# Antibody swaps against an NtrC family response regulator

The target is a DNA-binding NtrC family response regulator from Hyphomicrobiales, possibly a single domain of it.

Target sequence: MAPFRVLILEDDAILALDLATIVCCWTDADVTSCRSVAQARRALSGGFDFALLDVDVQDGKSYEFARSLKDRSLPFAFVSGSDADDAPDELRDAAFISKPYDQRAIERLVAANAGARRHP

Starting antibody Fv, with each chain numbered sequentially: VH: EVQLLESGPELVRLGASVKVSCKASGYTFTRYLMYWVKQSHGKSLEWIGYIVPNNGSTSYNQKFKGKATLTVDKSSSTAFMHLNSLTSEDSAVYYCARFRPSGGGGGPDDYWGQGTSVTVSS VL: DIVMTQAAPSVPVTPGESVSISCRSSKSDNSSKGSNNLYWFLQRPGQSPQLLIYRASNRYSGVPDRFSGSGSGTAFTLRISKVEAEDVGVYYCMQIDVYSFTFGGGTKLDVK

All structures and outcomes here come from computed predictions, not from measurements of affinity.

## The CDR1 loops and their neighbors

Problem: Would you expect heavy-chain Arg31Phe with light-chain Ile96Leu to loosen the starting design's hold on the target?

Solution: Yes, the predicted hold is far looser. Heavy-chain Arg31 originally hydrogen-bonds to the backbone of target Cys25 and rests against Trp26, while light-chain Ile96 packs against target Ile14. Phenylalanine cannot donate that bond, and leucine branches differently. The mutant cannot be placed reliably, so neither swap can be singled out.

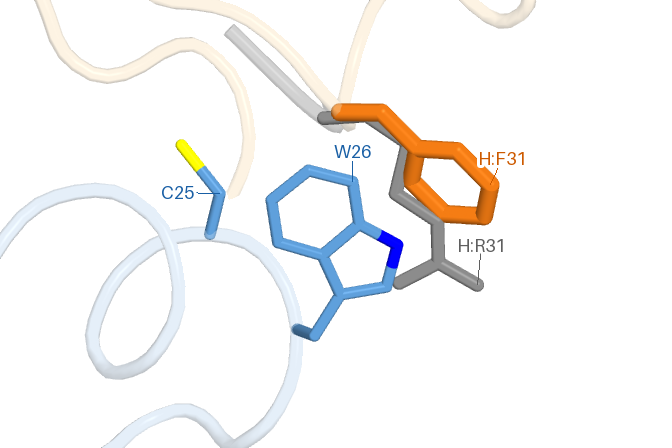
Heavy-chain Arg31Phe near target Cys25 and Trp26, with the old side chain gray, the new one orange and target residues blue. Throughout, dashed lines are the polar contacts of just the one model drawn; the text follows the consensus of the predictions, so the two can differ.

Problem: Heavy-chain Arg100Ser with light-chain Ser32Trp: keep or toss, binding-wise?

Solution: Toss; predicted binding worsens sharply. Heavy-chain Arg100 forms a salt bridge with target Asp18 and a hydrogen bond to Gln103. Light-chain Ser32 hydrogen-bonds to target Asp11 and the Asp56 backbone, and lies against Val57. Losing the charge or crowding the serine's site could each hurt, but the mutant has no trustworthy pose to examine.

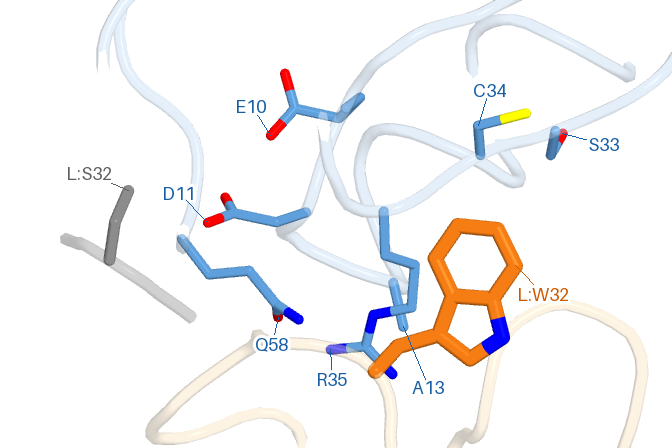
Light-chain Ser32Trp near target Glu10, Asp11, Arg35 and Gln58, with the mutant laid onto the earlier design's pose.

Problem: Is heavy-chain Arg31Asn with light-chain Ser31Arg deleterious to binding?

Solution: Yes, severely so in the prediction. Asparagine may be too short to reach target Cys25 and Trp26 as arginine does. Light-chain Ser31 only grazes target Asp11 and Asp12, and an arginine there would complement those acids but could repel nearby Arg35. The mutant's placement is too uncertain to tell.

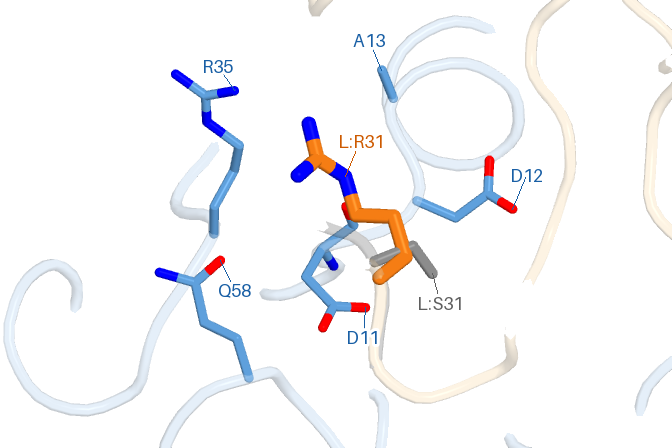
Light-chain Ser31Arg near target Asp11, Asp12 and Arg35.

## The CDR3 loops and heavy-chain CDR2

Problem: Would you expect heavy-chain Phe99Arg to loosen the hold?

Solution: No, the modelled hold is about the same. Neither side chain makes a lasting contact with the target from this CDR3 position, so the added charge appears to have no target partner. The starting design remains the best design so far.

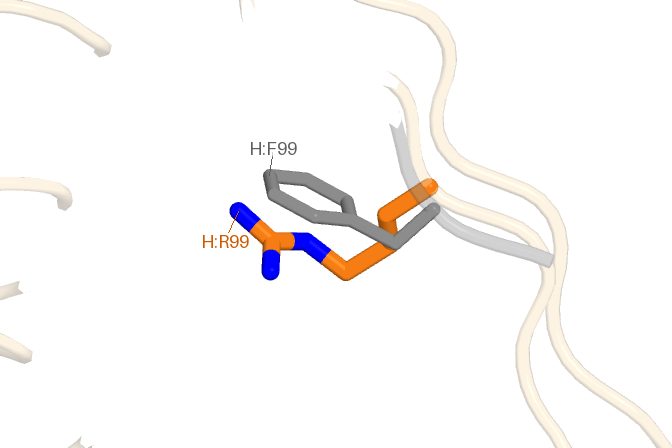
Heavy-chain Phe99Arg, with no target residue close enough to draw.

Problem: Light-chain Asp97Gly: keep or toss?

Solution: Either; predicted binding hardly changes, and the swap is not carried forward. In CDR3, aspartate forms a salt bridge with target Arg35, whereas glycine merely brushes Ala13. That bridge seems dispensable, perhaps because light-chain Asp29 also pairs with Arg35.

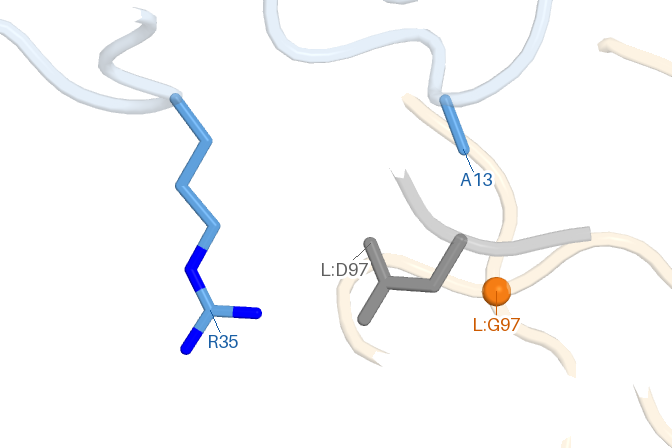
Light-chain Asp97Gly near target Ala13 and Arg35.

Problem: Is heavy-chain Val52Ile with light-chain Asn30Gly deleterious to binding?

Solution: Yes, it is predicted to be. In heavy-chain CDR2, valine packs against target Cys24, but isoleucine only skims Cys25, and heavy-chain Asn54 loses its bond to the target Thr27 backbone. Both light-chain residues make only faint contact with target Arg35 and Gln58. Poorer packing or a floppier light-chain loop could be responsible.

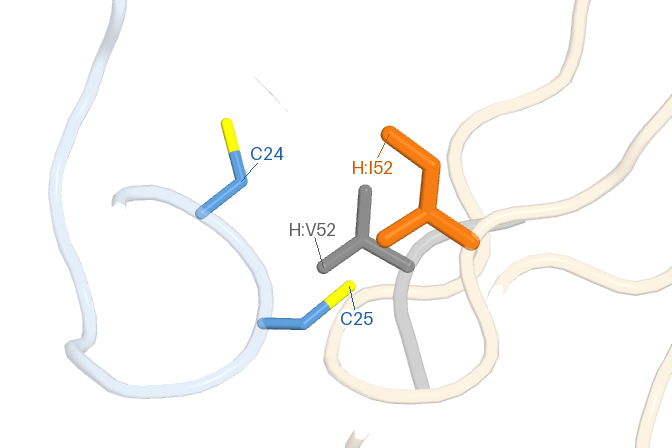
Heavy-chain Val52Ile near target Cys24 and Cys25.

Problem: Would you expect heavy-chain Asn54Tyr to loosen the hold?

Solution: No, the computed hold is essentially unchanged. Asparagine hydrogen-bonds to the backbone of target Cys24 and Thr27, at the end of a helix. Tyrosine instead lies across target Cys25, Trp26, Thr27 and Asp28, apparently making up in packing what it loses in bonds. The starting design stays in place.

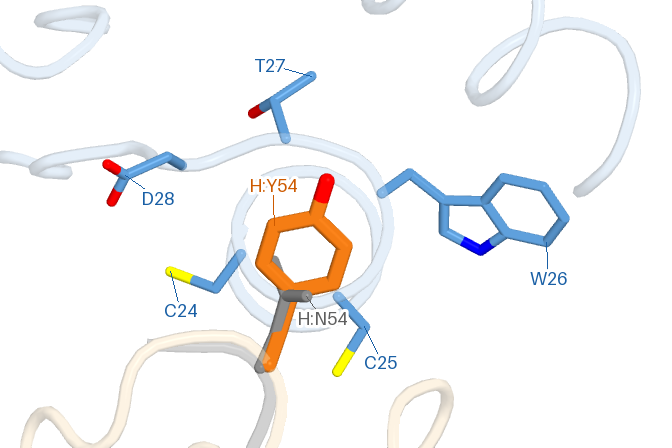
Heavy-chain Asn54Tyr beside the target stretch from Cys24 to Asp28.

## Heavy-chain CDR3 and the loops beside it

Problem: Heavy-chain Gly103Ser: keep or toss?

Solution: Keep; predicted binding improves, making this mutant the best design so far. Glycine grazes target Leu15, Asp18 and Tyr101, and serine just as lightly touches Pro100 and Tyr101, so direct contacts do not explain the gain. Serine may restrain this glycine-rich loop. Elsewhere, heavy-chain Arg31 leaves target Trp26 for a salt bridge with Glu107, and the heavy-chain Thr30 backbone bonds to Trp26.

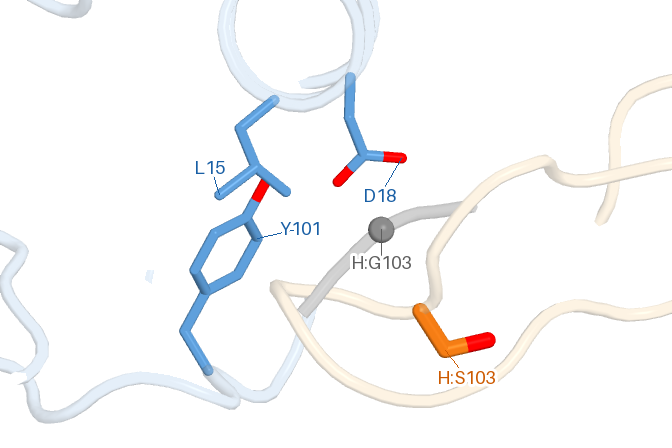
Heavy-chain Gly103Ser near target Leu15, Asp18 and Tyr101.

Problem: Is heavy-chain Pro101Ile deleterious to binding?

Solution: Yes, the predicted loss is large, and no dependable pose emerges. Proline packs against target Ile14. Isoleucine is also hydrophobic, so the loss suggests that proline's compact ring, or the bend it imposes on CDR3, matters more than a greasy surface alone.

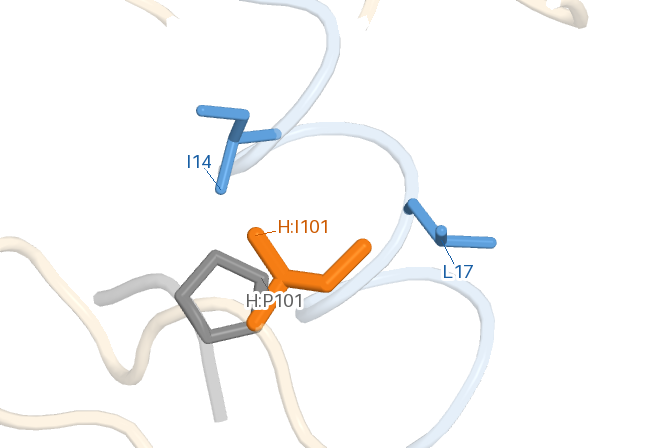
Heavy-chain Pro101Ile near target Ile14 and Leu17.

Problem: Would you expect heavy-chain Tyr50Gly with heavy-chain Ser103Asp to loosen the hold?

Solution: Yes, it loosens in the model. Tyr50 in CDR2 lightly touches target Leu17 and Thr21, which glycine cannot reach. At position 103, faint contact moves from target Pro100 and Tyr101 to Asp18, putting acid near acid. Heavy-chain Thr30, Leu33 and Val52 also lose their contacts with target Trp26. The missing ring, the added charge or both may be at fault.

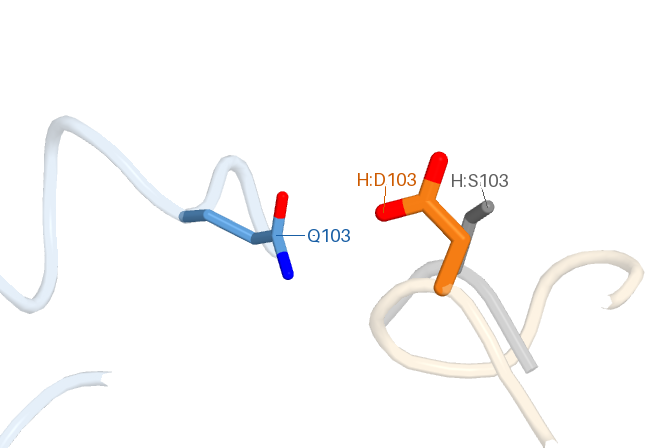
Heavy-chain Ser103Asp near target Gln103.

Problem: Heavy-chain Arg31Lys: keep or toss?

Solution: Toss; predicted binding worsens. Arginine in this CDR1 position pairs with target Glu107, despite the like charge of nearby Arg104. Lysine loses that bridge and settles against target Trp26, which heavy-chain Thr30, Leu33 and Val52 no longer engage. Positive charge alone seems insufficient, so arginine's reach or flat tip may matter.

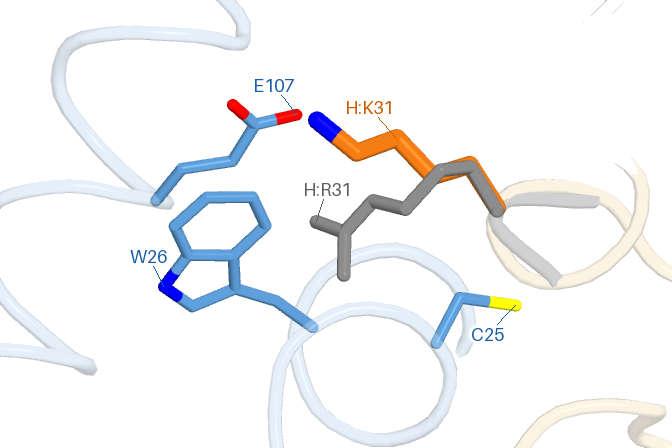
Heavy-chain Arg31Lys near target Cys25, Trp26 and Glu107, with the old binder laid onto the new pose.

Problem: Is heavy-chain Val52Ile with heavy-chain Gly104Ser deleterious to binding?

Solution: Yes, according to the prediction. Valine now packs against target Cys25 and Trp26, whereas isoleucine sits on Cys24. Gly104 shares a backbone-to-backbone hydrogen bond with target Tyr101, and serine both bonds to that backbone and packs against the residue. Heavy-chain Arg31 trades target Glu107 for Trp26. These exchanges do not clearly explain the loss.

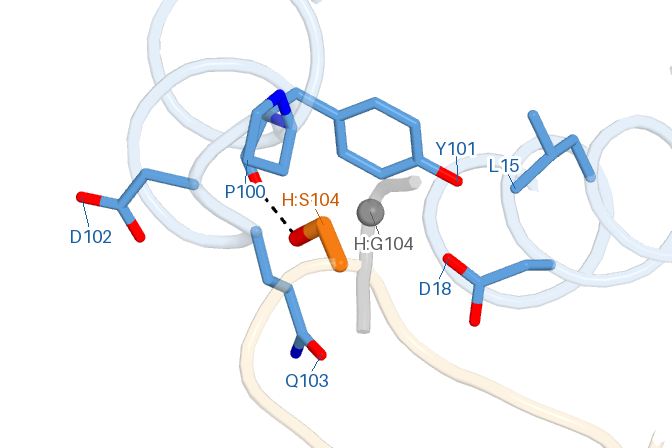
Heavy-chain Gly104Ser near target Leu15, Asp18, Pro100 and Tyr101.

Problem: Would you expect heavy-chain Val52Ile with heavy-chain Phe99Arg to loosen the hold?

Solution: No, the predicted hold is far tighter, and this mutant becomes the best design so far, retaining heavy-chain Ser103. Position 52 again moves from target Cys25 and Trp26 to Cys24. Where Phe99 has no steady contact, arginine packs against target Leu17 and forms a salt bridge with Asp18, suiting a helix face that is both greasy and acidic. Heavy-chain Tyr50 also packs against Leu17, Asn54 regains the Cys24 backbone, and Arg31 returns to Trp26. Phe99Arg alone is neutral in the starting design, and the other Val52Ile mutants fare worse, so the gain may depend on the combination, perhaps including Ser103.

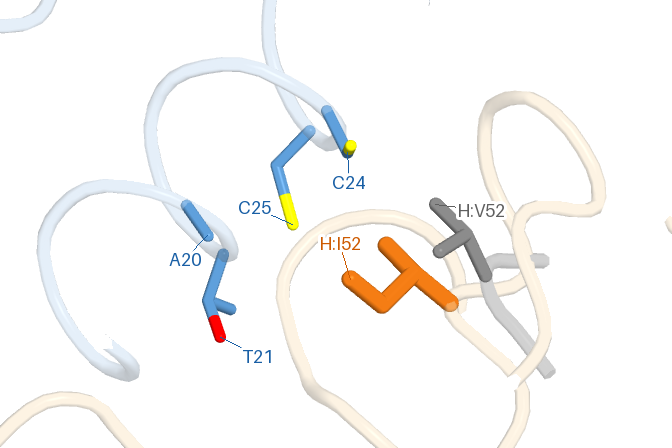
Heavy-chain Val52Ile near target Ala20, Thr21, Cys24 and Cys25, with the old binder laid onto the new pose.

## Light-chain CDR3 and heavy-chain CDR2

Problem: Light-chain Asp97Tyr with light-chain Tyr99Thr: keep or toss?

Solution: Toss; computed binding falls steeply. Asp97 by now only grazes target Ala13, Leu17 and Arg35, and its replacement only Arg35. Tyr99 packs against target Ser33 and hydrogen-bonds to its backbone, while the shorter threonine makes no lasting contact. Heavy-chain Asn55 also loses its bonds to the target Cys24 and Thr27 backbone. Losing the anchor on Ser33 is a plausible cause, though the swaps are not separated.

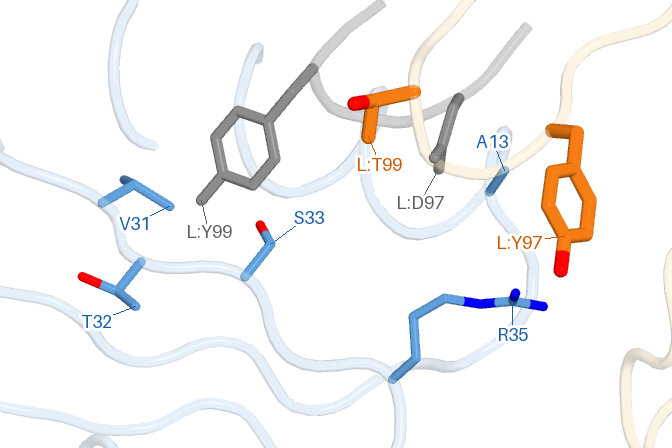
Light-chain Tyr99Thr and Asp97Tyr near target Ala13, Ser33 and Arg35.

Problem: Is heavy-chain Asn54Arg deleterious to binding?

Solution: Yes, strongly so in the model. Asparagine now hydrogen-bonds to the backbone of target Cys24, Cys25 and Thr27. Arginine keeps the Thr27 bond, packs against Cys25 and Thr27, and gains a salt bridge with Asp28, but neighboring heavy-chain Asn55 loses its bonds to Cys24 and Thr27. Since tyrosine is tolerated in the starting design, size alone is an unlikely explanation. More probably, arginine disrupts a bonding network that has since grown.

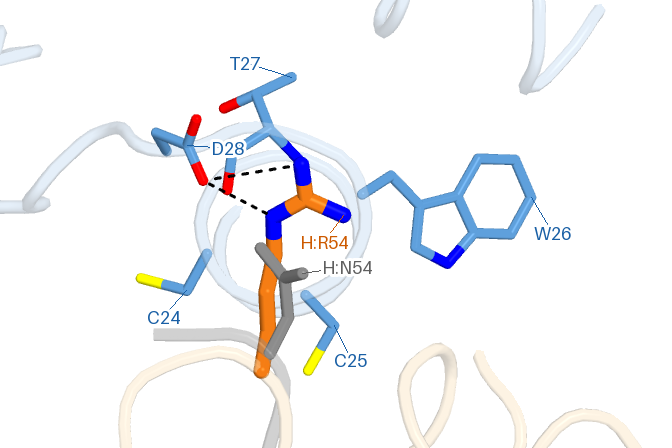
Heavy-chain Asn54Arg beside the target stretch from Cys24 to Asp28.

Problem: Would you expect light-chain Val98Phe to loosen the hold?

Solution: No, the predicted hold stays about level, and valine is retained. Valine packs against target Ala16, Leu17 and Ser33, while the larger ring covers Asp11, Asp12, Ala13, Ala16 and Arg35. Meanwhile, heavy-chain Ser103 loses its contacts with target Asp18 and heavy-chain Ser102 gains a hydrogen bond there. The gains and losses appear to cancel.

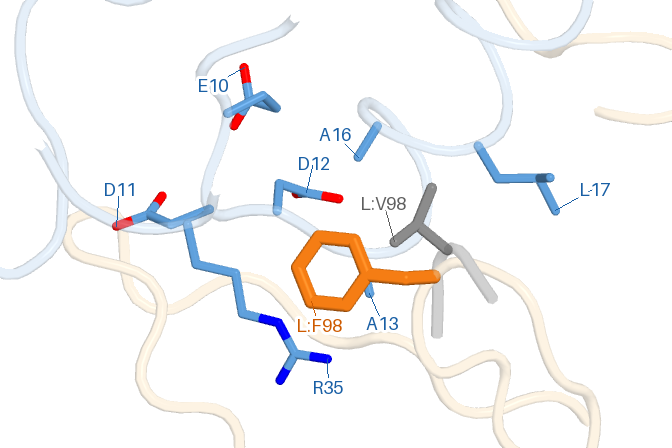
Light-chain Val98Phe near target Asp11, Asp12, Ala13, Ala16, Leu17 and Arg35.

Problem: Heavy-chain Tyr50Thr: keep or toss?

Solution: Toss; binding is expected to worsen. Tyrosine packs against target Leu17, whereas threonine has no steady contact. Heavy-chain Asn55 also lets go of the target Cys24 and Thr27 backbone. The ring probably both covers Leu17 and supports CDR2, consistent with the earlier Tyr50Gly mutant.

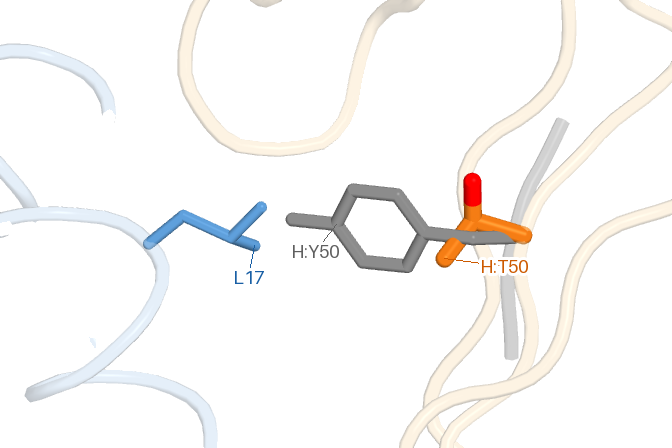
Heavy-chain Tyr50Thr near target Leu17.

## The whole interface

The best design overall carries heavy-chain Val52Ile, Phe99Arg and Gly103Ser. Its interface is modelled with confidence, and it is predicted to bind far better than the starting design.

Final sequence: VH: EVQLLESGPELVRLGASVKVSCKASGYTFTRYLMYWVKQSHGKSLEWIGYIIPNNGSTSYNQKFKGKATLTVDKSSSTAFMHLNSLTSEDSAVYYCARRRPSSGGGGPDDYWGQGTSVTVSS VL: DIVMTQAAPSVPVTPGESVSISCRSSKSDNSSKGSNNLYWFLQRPGQSPQLLIYRASNRYSGVPDRFSGSGSGTAFTLRISKVEAEDVGVYYCMQIDVYSFTFGGGTKLDVK

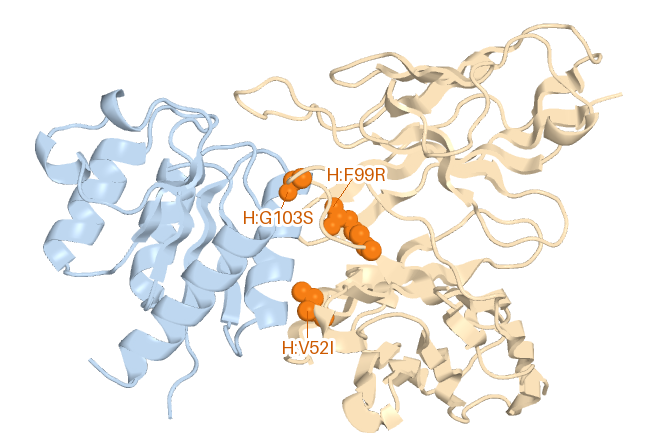
The whole final complex, with the target pale blue, the binder pale orange and side chains that differ from the start as orange spheres.

The predictions favor covering the target's helix from Ile14 to Trp26 with hydrophobic surface while satisfying its polar groups. Target Leu17 takes heavy-chain Leu33, an aromatic ring at heavy-chain 50, and light-chain Val98 and Phe101. Target Asp18 takes arginine at heavy-chain 99, followed in the loop by proline at 101 and small, uncharged serines at 102 and 103. At the helix end, heavy-chain Ile52 packs against Cys24 and Arg31 against Trp26, while the short amides of Asn54 and Asn55 bond to the target backbone.

On the light chain, Asn37, Tyr39, Arg55 and Ile96 surround target Ile14, and Tyr99 reaches target Ser33. The target's acidic patch of Glu10, Asp11, Asp12 and Asp54 is met by light-chain Ser32, Lys33, Ser35 and Arg55, although no single swap tests these. Light-chain 98 accepts either valine or phenylalanine.

The predictions argue against replacing heavy-chain Arg31 or Pro101, shrinking heavy-chain Tyr50, or trading the backbone bonds of heavy-chain Asn54 for an arginine salt bridge. Paired swaps also counsel caution about a bulky residue at light-chain 32, a short one at light-chain 99, and an acid near target Asp18.